The target is the beta subunit of a C-deglycosylation enzyme from the Terrabacteria group.

Target sequence: MFDAYIISDDGFRNVSKDGKVIGFEYKARLNYYRGIPLSMVDKYELKVNNEPIDRSKIKFSVGEDWFTLDEMETVTKVKWEFGETASVFVEQDGGLPQGAHDLSVEQVLRIAYFPFPLRATITKTLELVG

Starting binder, an 80-residue miniprotein: SLEEQNELLKEFLLNFYEQLEEAVEEAIKSGKPEVKKLIRMLIELLEDIEEKFKGKLNEEVKEIIENRKKEAEELLEELN

Predicted structure:
């Protein structure tokens, strides 16, 4: 099932700024065969170890620009491409402890010419190293 | 790589077809008129994939597409 691909096996790490761990990030993959503007991502929900992550803590990027999930709703000129990983950054002071974590994602696309939303959901265990 | 692209595409097609089948079953149960539209959308999507990835599809993906198109065309004929 494509659901297993919406979280990449690579790129799960804590993120530091000025010597302080400010959060963690992982890589997401698009569940559609054509590139879509970020505004077509209808829902993106994350749980870590079965605990919901506050939507306001999530930043999303497919390139150099970063967006909150609210900002993405109006981003029509930046596309997420098939096979391309997006970076998902979570603001969390101190990041996550080293070791295994369960990442649960529900990702829903609303593609304008589709009469139903295109959904993918997974819980994947990844090792945090560094 | 082309191998990774074909693997992703295969998995997308299987996932999309499963979600479409659920939508078709629901439309039939509820007597909604959109059943034929859903089936035509599948055919159009499969043809769009063939065009977008022309010359890049492996035999497994080509076979999936052909089988799904045949099933969709037969179902449309049965609904007429």

Every structure and binding outcome here is a computed prediction, and none has been measured.

The first variant carries E7K, A23S and L45M. In the starting binder, which serves as the working design, E7 grazes target Y5, A23 rests on target F116, and L45 lies against target Y33. This variant is predicted to bind more weakly. K7 gains a hydrogen bond to Y5, and S23 and M45 keep their predecessors' partners, but binder F12 loses target N31. A polar serine and a flexible methionine may suit these aromatic surfaces less well, though the contacts single out no cause.

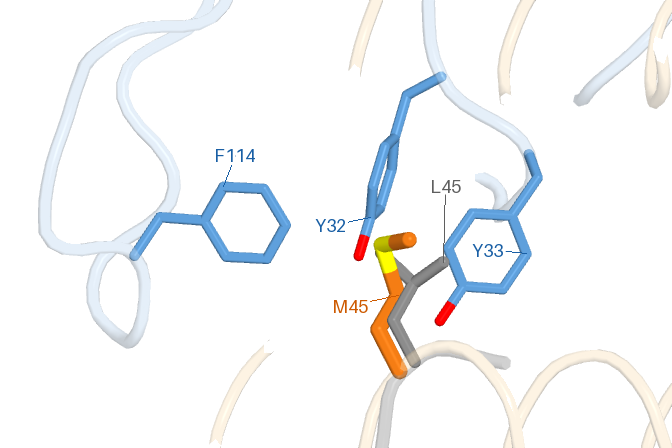
L45M beside target Y32, Y33 and F114, with the old side chain gray, the new one orange and target residues blue. Dashes in these pictures mark polar contacts in a single prediction; the text counts only contacts that most of the models share.

Next come L9M, L20R and L45F, replacing leucines that touch target F82, F116 and Y33, respectively. Predicted affinity drops sharply. The binder finds no reliable placement, so new contacts cannot be read. A charge beside F116 and a rigid ring crowding Y33 are both plausible liabilities.

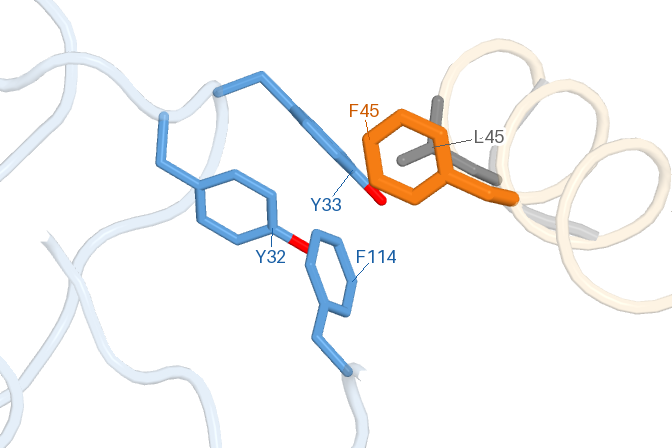
L45F laid onto the earlier design's pose, near target Y32, Y33 and F114.

F16W, E18M and L38F follow. Binder F16 nestles among target F114, F116 and L118, E18 touches target M1, and L38 meets target P115 and F116. The predicted binding outlook is strongly negative, and the complex is left uncertain. Two of the mutations add bulk against the same target loop, which may lack room for both.

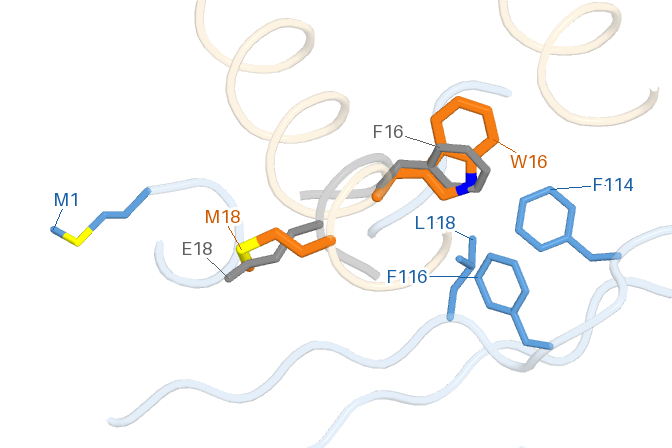
F16W and E18M with target M1, F114, F116 and L118.

Another variant combines E7Q, L9M and F53E. Binder E7 only brushes target Y5, while L9 and F53 both lean on target F82. Interaction with the target is expected to be heavily disfavoured. No dependable pose emerges. Changing both residues beside F82, one of them to an acid, may strip that ring of its nonpolar cover.

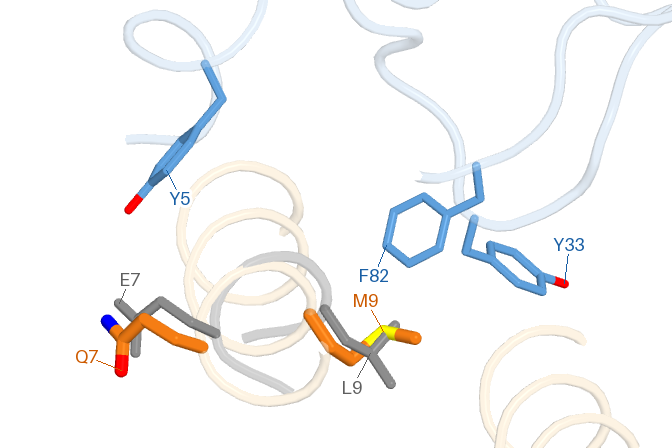
L9M and E7Q laid onto the earlier design's pose, with target Y5, Y33 and F82.

Q5R and E11D alter the start of the first helix. Binder Q5 skims target F82, and E11 hydrogen-bonds to the backbone of target M1 while lying against F2 and Y5. The change badly hurts predicted binding. R5 remains marginal, and D11 keeps only F2. Aspartate, one carbon shorter, apparently misses the backbone bond and Y5, a likely part of the cost.

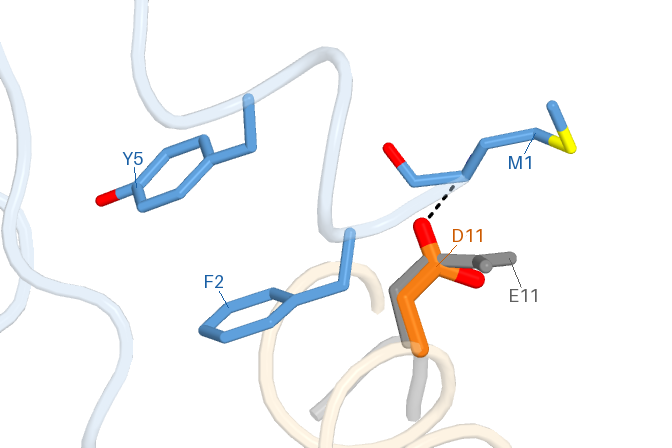
E11D with target M1, F2 and Y5.

E11Y comes with N15R and M41L. Binder E11 holds the target's N-terminus, N15 touches target F2, and M41 spans target F114, P115 and F116. Relative to the working design, the modelled association weakens. R15 gains a salt bridge to target D3 and a hydrogen bond to the R119 backbone, but Y11 retains only F2, and L41 loses F116. The new polar links seem insufficient to offset those losses.

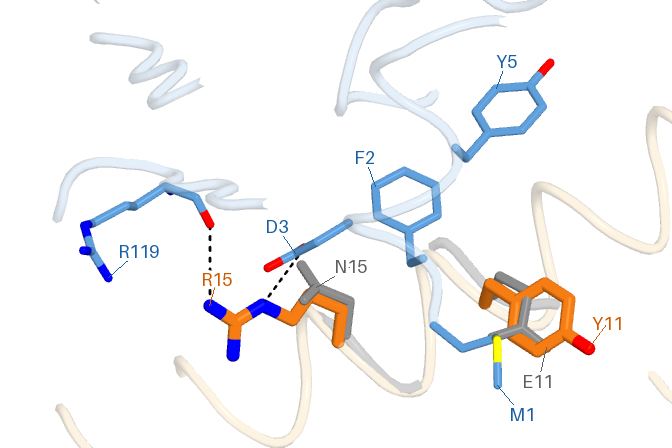
N15R and E11Y with target M1, F2, D3, Y5 and R119.

The next variant carries L8M, L20F and F53K. Binder L8 sits among target F2, Y5, R29 and F82, while L20 touches target F116 and F53 touches target F82. This binder is predicted to bind more strongly and becomes the working design. M8 trades F2 for G83, and F20 makes only glancing contact with F116. K53 stays against F82 and adds a hydrogen bond to the backbone of target Y33. Lysine plausibly suits this spot by offering both a nonpolar stem and a polar tip, though the three mutations share the credit.

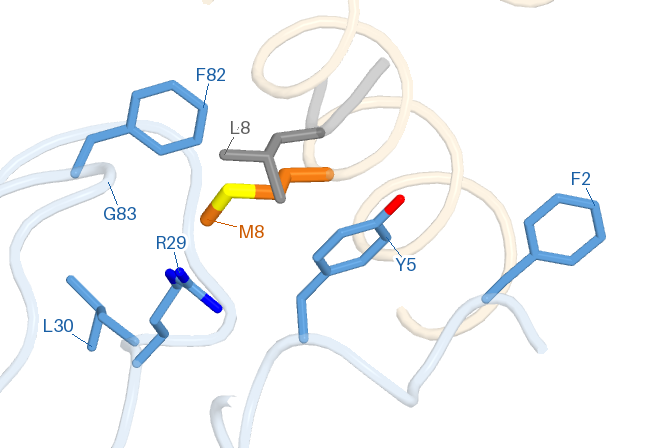
L8M with target F2, Y5, R29, L30, F82 and G83.

E21D, K37R and K52D are made on this new background. Binder E21 and K37 have no lasting target contact, while K52 places its positive charge near target R34. Predicted affinity goes up, and all three mutations are carried forward. D21 and R37 stay clear of the target, but D52 forms a salt bridge with R34, joining binder D48. Turning repulsion into attraction is the likeliest explanation, although the other two could act through the binder's fold.

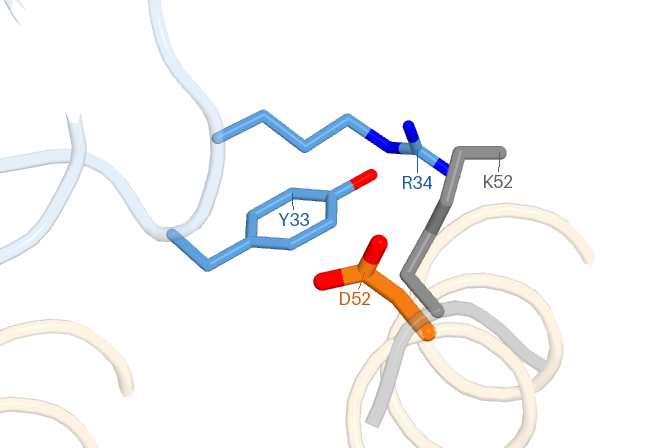
K52D with target Y33 and R34.

M8F, N15K and D48E come next. Binder M8 touches target Y5, R29, F82 and G83, N15 bonds to the target R119 backbone, and D48 engages target Y33 and R34. The computed outlook for binding is much poorer. F8 shifts toward target F2, N31 and Y32, and K15 adds a salt bridge to target D3. E48, however, loses both the Y33 hydrogen bond and the R34 salt bridge, suggesting that this site needs the right length as well as the right charge.

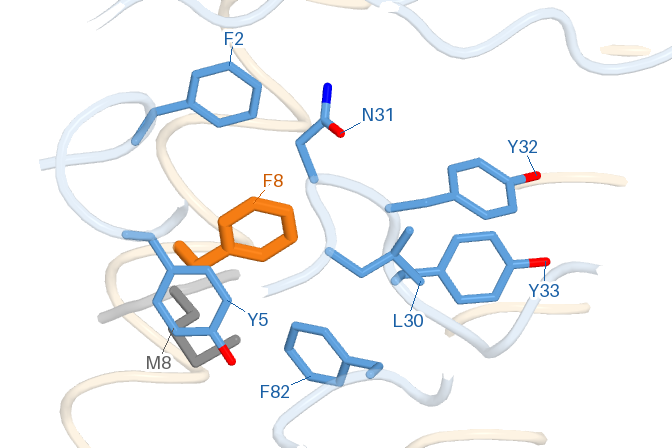
M8F with target F2, Y5, L30, N31, Y32, Y33 and F82.

E11F is then combined with F20L and K53R. Binder E11 lies against target Y5, F20 meets target F116, and K53 contacts target F82 and Y33, bonding to the latter's backbone. Under this variant, the modelled interaction is strongly disfavoured. F11 moves to target F2 and N31, L20 keeps F116, and R53 loses the backbone bond and hardly reaches F82. Arginine's broad tip may fit poorly where lysine's does, and a ring at 11 offers no hydrogen bond to the nearby backbone.

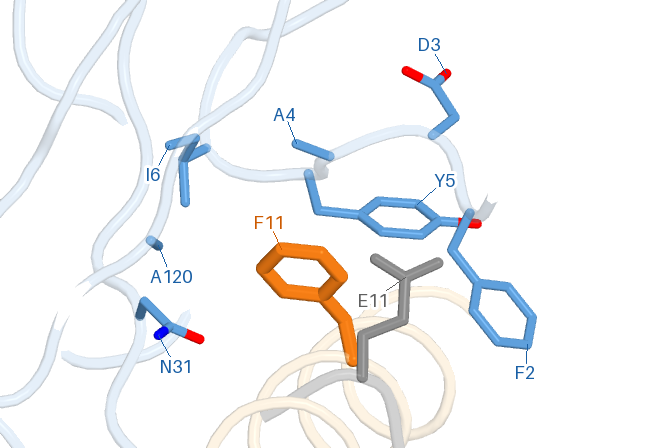
E11F with target F2, D3, A4, Y5, I6, N31 and A120.

F16M, F20H and D48A follow. Binder F16 contacts target F114, F116 and L118, F20 adjoins F116, and D48 bonds to target Y33 and R34. The change is predicted to hurt binding severely. H20 still meets F116, but M16 retains only L118, and A48 can make neither polar link. The design probably suffers from loosening a hydrophobic anchor and a polar one together.

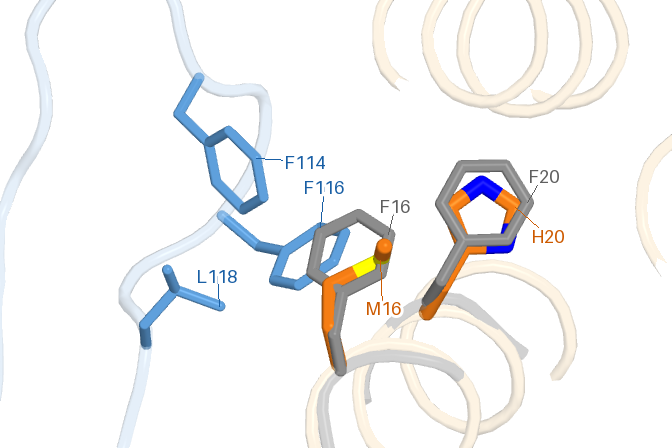
F16M and F20H with target F114, F116 and L118.

The next mutations are M8A, E11N and I49M. Binder M8 reaches target Y5, R29, F82 and G83, E11 touches target Y5, and I49 touches target Y33. Predicted association is about the same as for the working design, which is retained. A8 keeps Y5 and F82, M49 keeps Y33, and N11 touches Y5 and target F2 while bonding to the F2 backbone. Either the long side chain at 8 is dispensable or the new hydrogen bond compensates for its loss.

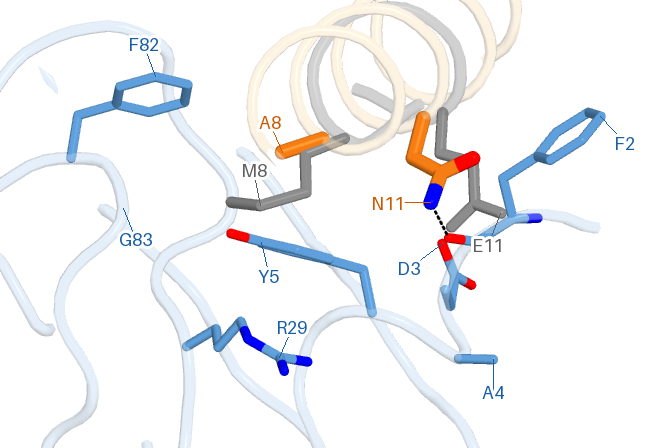
E11N and M8A with target F2, D3, A4, Y5, R29, F82 and G83.

I49M appears again with F12D and Q19R. Binder I49 borders target Y33, F12 sits among target N31, Y32, Y33 and L118, and Q19 contacts target F116 and R119, bonding to the R119 backbone. This binder is expected to bind far more weakly, and its position on the target is unresolved. Since M49 was tolerated before, suspicion falls on burying an acid at 12 and on bringing R19 close to another arginine.

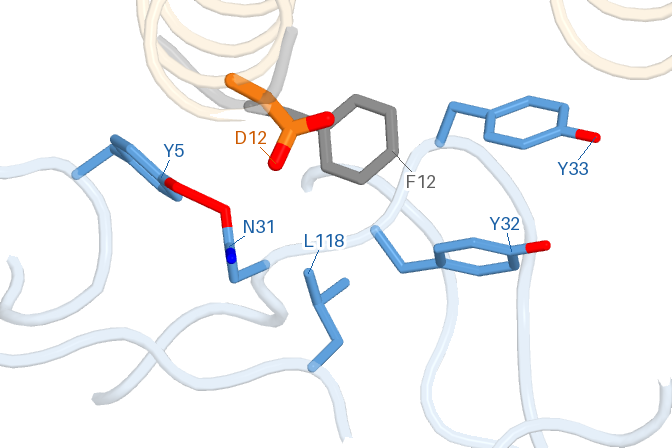
F12D laid onto the earlier design's pose, with target Y5, N31, Y32, Y33 and L118.

F16K and L45Q replace two nonpolar residues: binder F16 faces target F114, F116 and L118, and L45 lies between target Y33 and F114. Computed affinity falls steeply. Q45 keeps its neighbours and hydrogen-bonds to target Y32 and Y33, but K16 makes only faint contacts, and binder N15 and Q19 both lose the target R119 backbone. The ring at 16 may therefore help seat the surrounding helix, a role the new hydrogen bonds do not appear to replace.

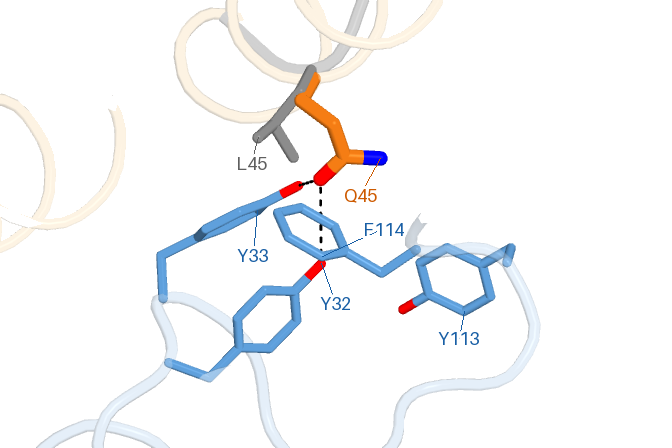
L45Q with target Y32, Y33, Y113 and F114.

Another variant brings together L9W, A23N and D48Y. Binder L9 touches target Y33 and F82, A23 touches target F116, and D48 links to target Y33 and R34. The predicted binding outlook is decidedly negative, with no trustworthy arrangement of the complex. All three side chains grow, so crowding is plausible, and tyrosine also removes a negative charge facing R34.

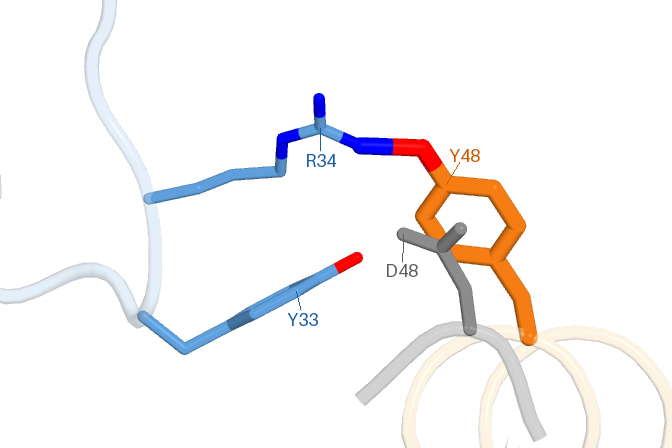
D48Y with target Y33 and R34.

N15E and D52K each change a charge. Binder N15 bonds to the target R119 backbone, and D52 pairs with target R34. Interaction is expected to be disfavoured. E15 bonds to the backbone of target F2 and D3 but sits near D3's own negative charge, while K52 again confronts R34. The result supports the value of an acid at 52, although either repulsion could contribute.

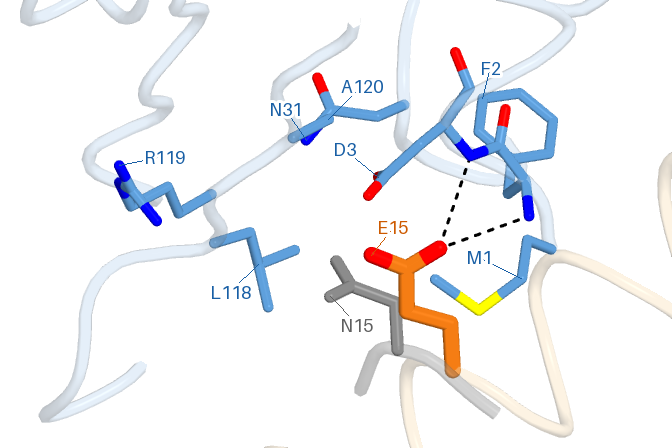
N15E with target M1, F2, D3, N31, L118, R119 and A120.

E7Q, L9E and E11K follow. Binder E7 has no persistent partner, L9 rests on target Y33 and F82, and E11 lies against target Y5. These changes greatly harm predicted binding, and the binder cannot be placed with confidence. An acid between two aromatic rings is a likely burden, and lysine at 11 may be unwelcome near the target's positively charged N-terminus.

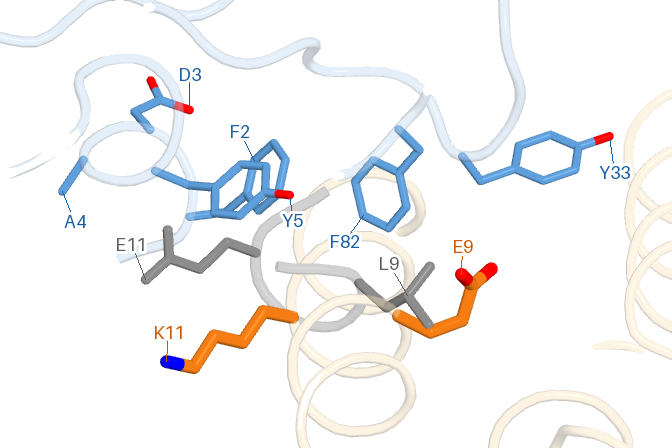
E11K and L9E with target F2, D3, A4, Y5, Y33 and F82.

F12L and M41F shift bulk between the helices. Binder F12 touches target N31, Y32, Y33 and L118, while M41 now touches only target P115. Relative to the working design, the modelled association strengthens, and both mutations are kept. L12 gives up L118 but gains target F2 and F82, and F41 spreads across target Y113, F114 and P115. Binder E11 regains the target M1 backbone, and F16 reaches Y32. The smaller leucine may let the first helix settle while the new ring covers more of the loop, but their effects are not separated.

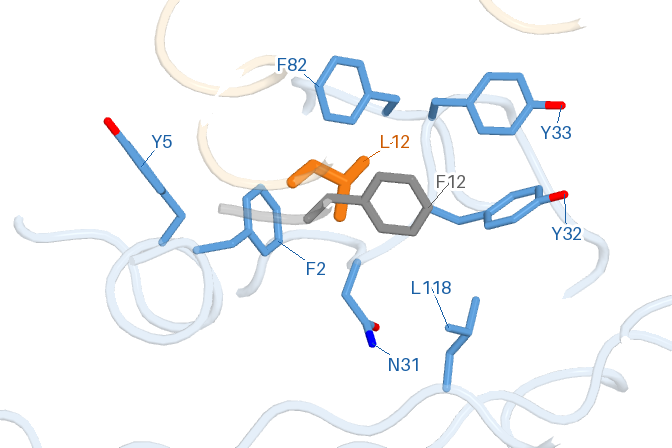
F12L with target F2, Y5, N31, Y32, Y33, F82 and L118.

This is the best design overall, carrying L8M, F12L, L20F, E21D, K37R, M41F, K52D and F53K. Its interface is modelled with confidence, and it is predicted to bind far better than the starting binder.

Final sequence: SLEEQNEMLKELLLNFYEQFDEAVEEAIKSGKPEVKRLIRFLIELLEDIEEDKKGKLNEEVKEIIENRKKEAEELLEELN

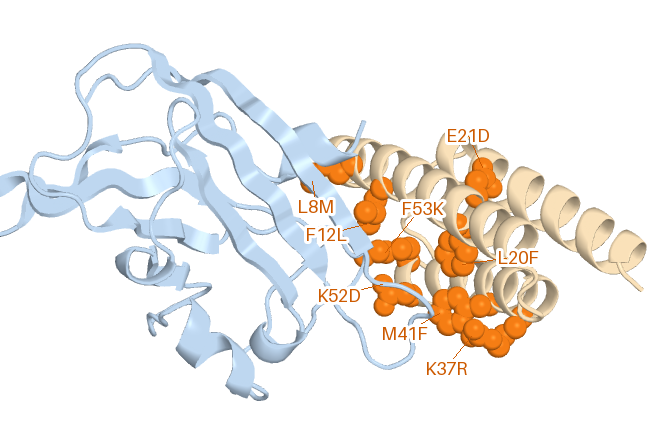
The whole final complex, with the target pale blue, the binder pale orange and side chains that differ from the start as orange spheres.

The predictions favor a binder that covers this target's aromatic loops with well-sized nonpolar side chains. Binder L12 and F16 form the centre, against target Y32 and Y33 and their neighbours. Binder F20, A23, L38 and F41 cover the target loop from Y113 to F116, L45 and I49 flank target Y33, and L9 meets target F82. Every variant that replaced L9, F16 or L45 fared worse, though always alongside other mutations. Positions 8 and 49 appear more forgiving.

Around this core, the predictions favor precisely placed polar groups: aspartates at 48 and 52 facing target R34, lysine at 53 for the target Y33 backbone, and glutamine at 19 for the target R119 backbone. Near the target's N-terminus, they favor glutamate or asparagine at 11 and a neutral asparagine at 15. They argue against charges in the nonpolar core, a positive residue opposite R34, rings at 11, and added bulk at 9, 16, 45 or 48. A new hydrogen bond or salt bridge seldom appears to repay the loss of an established anchor.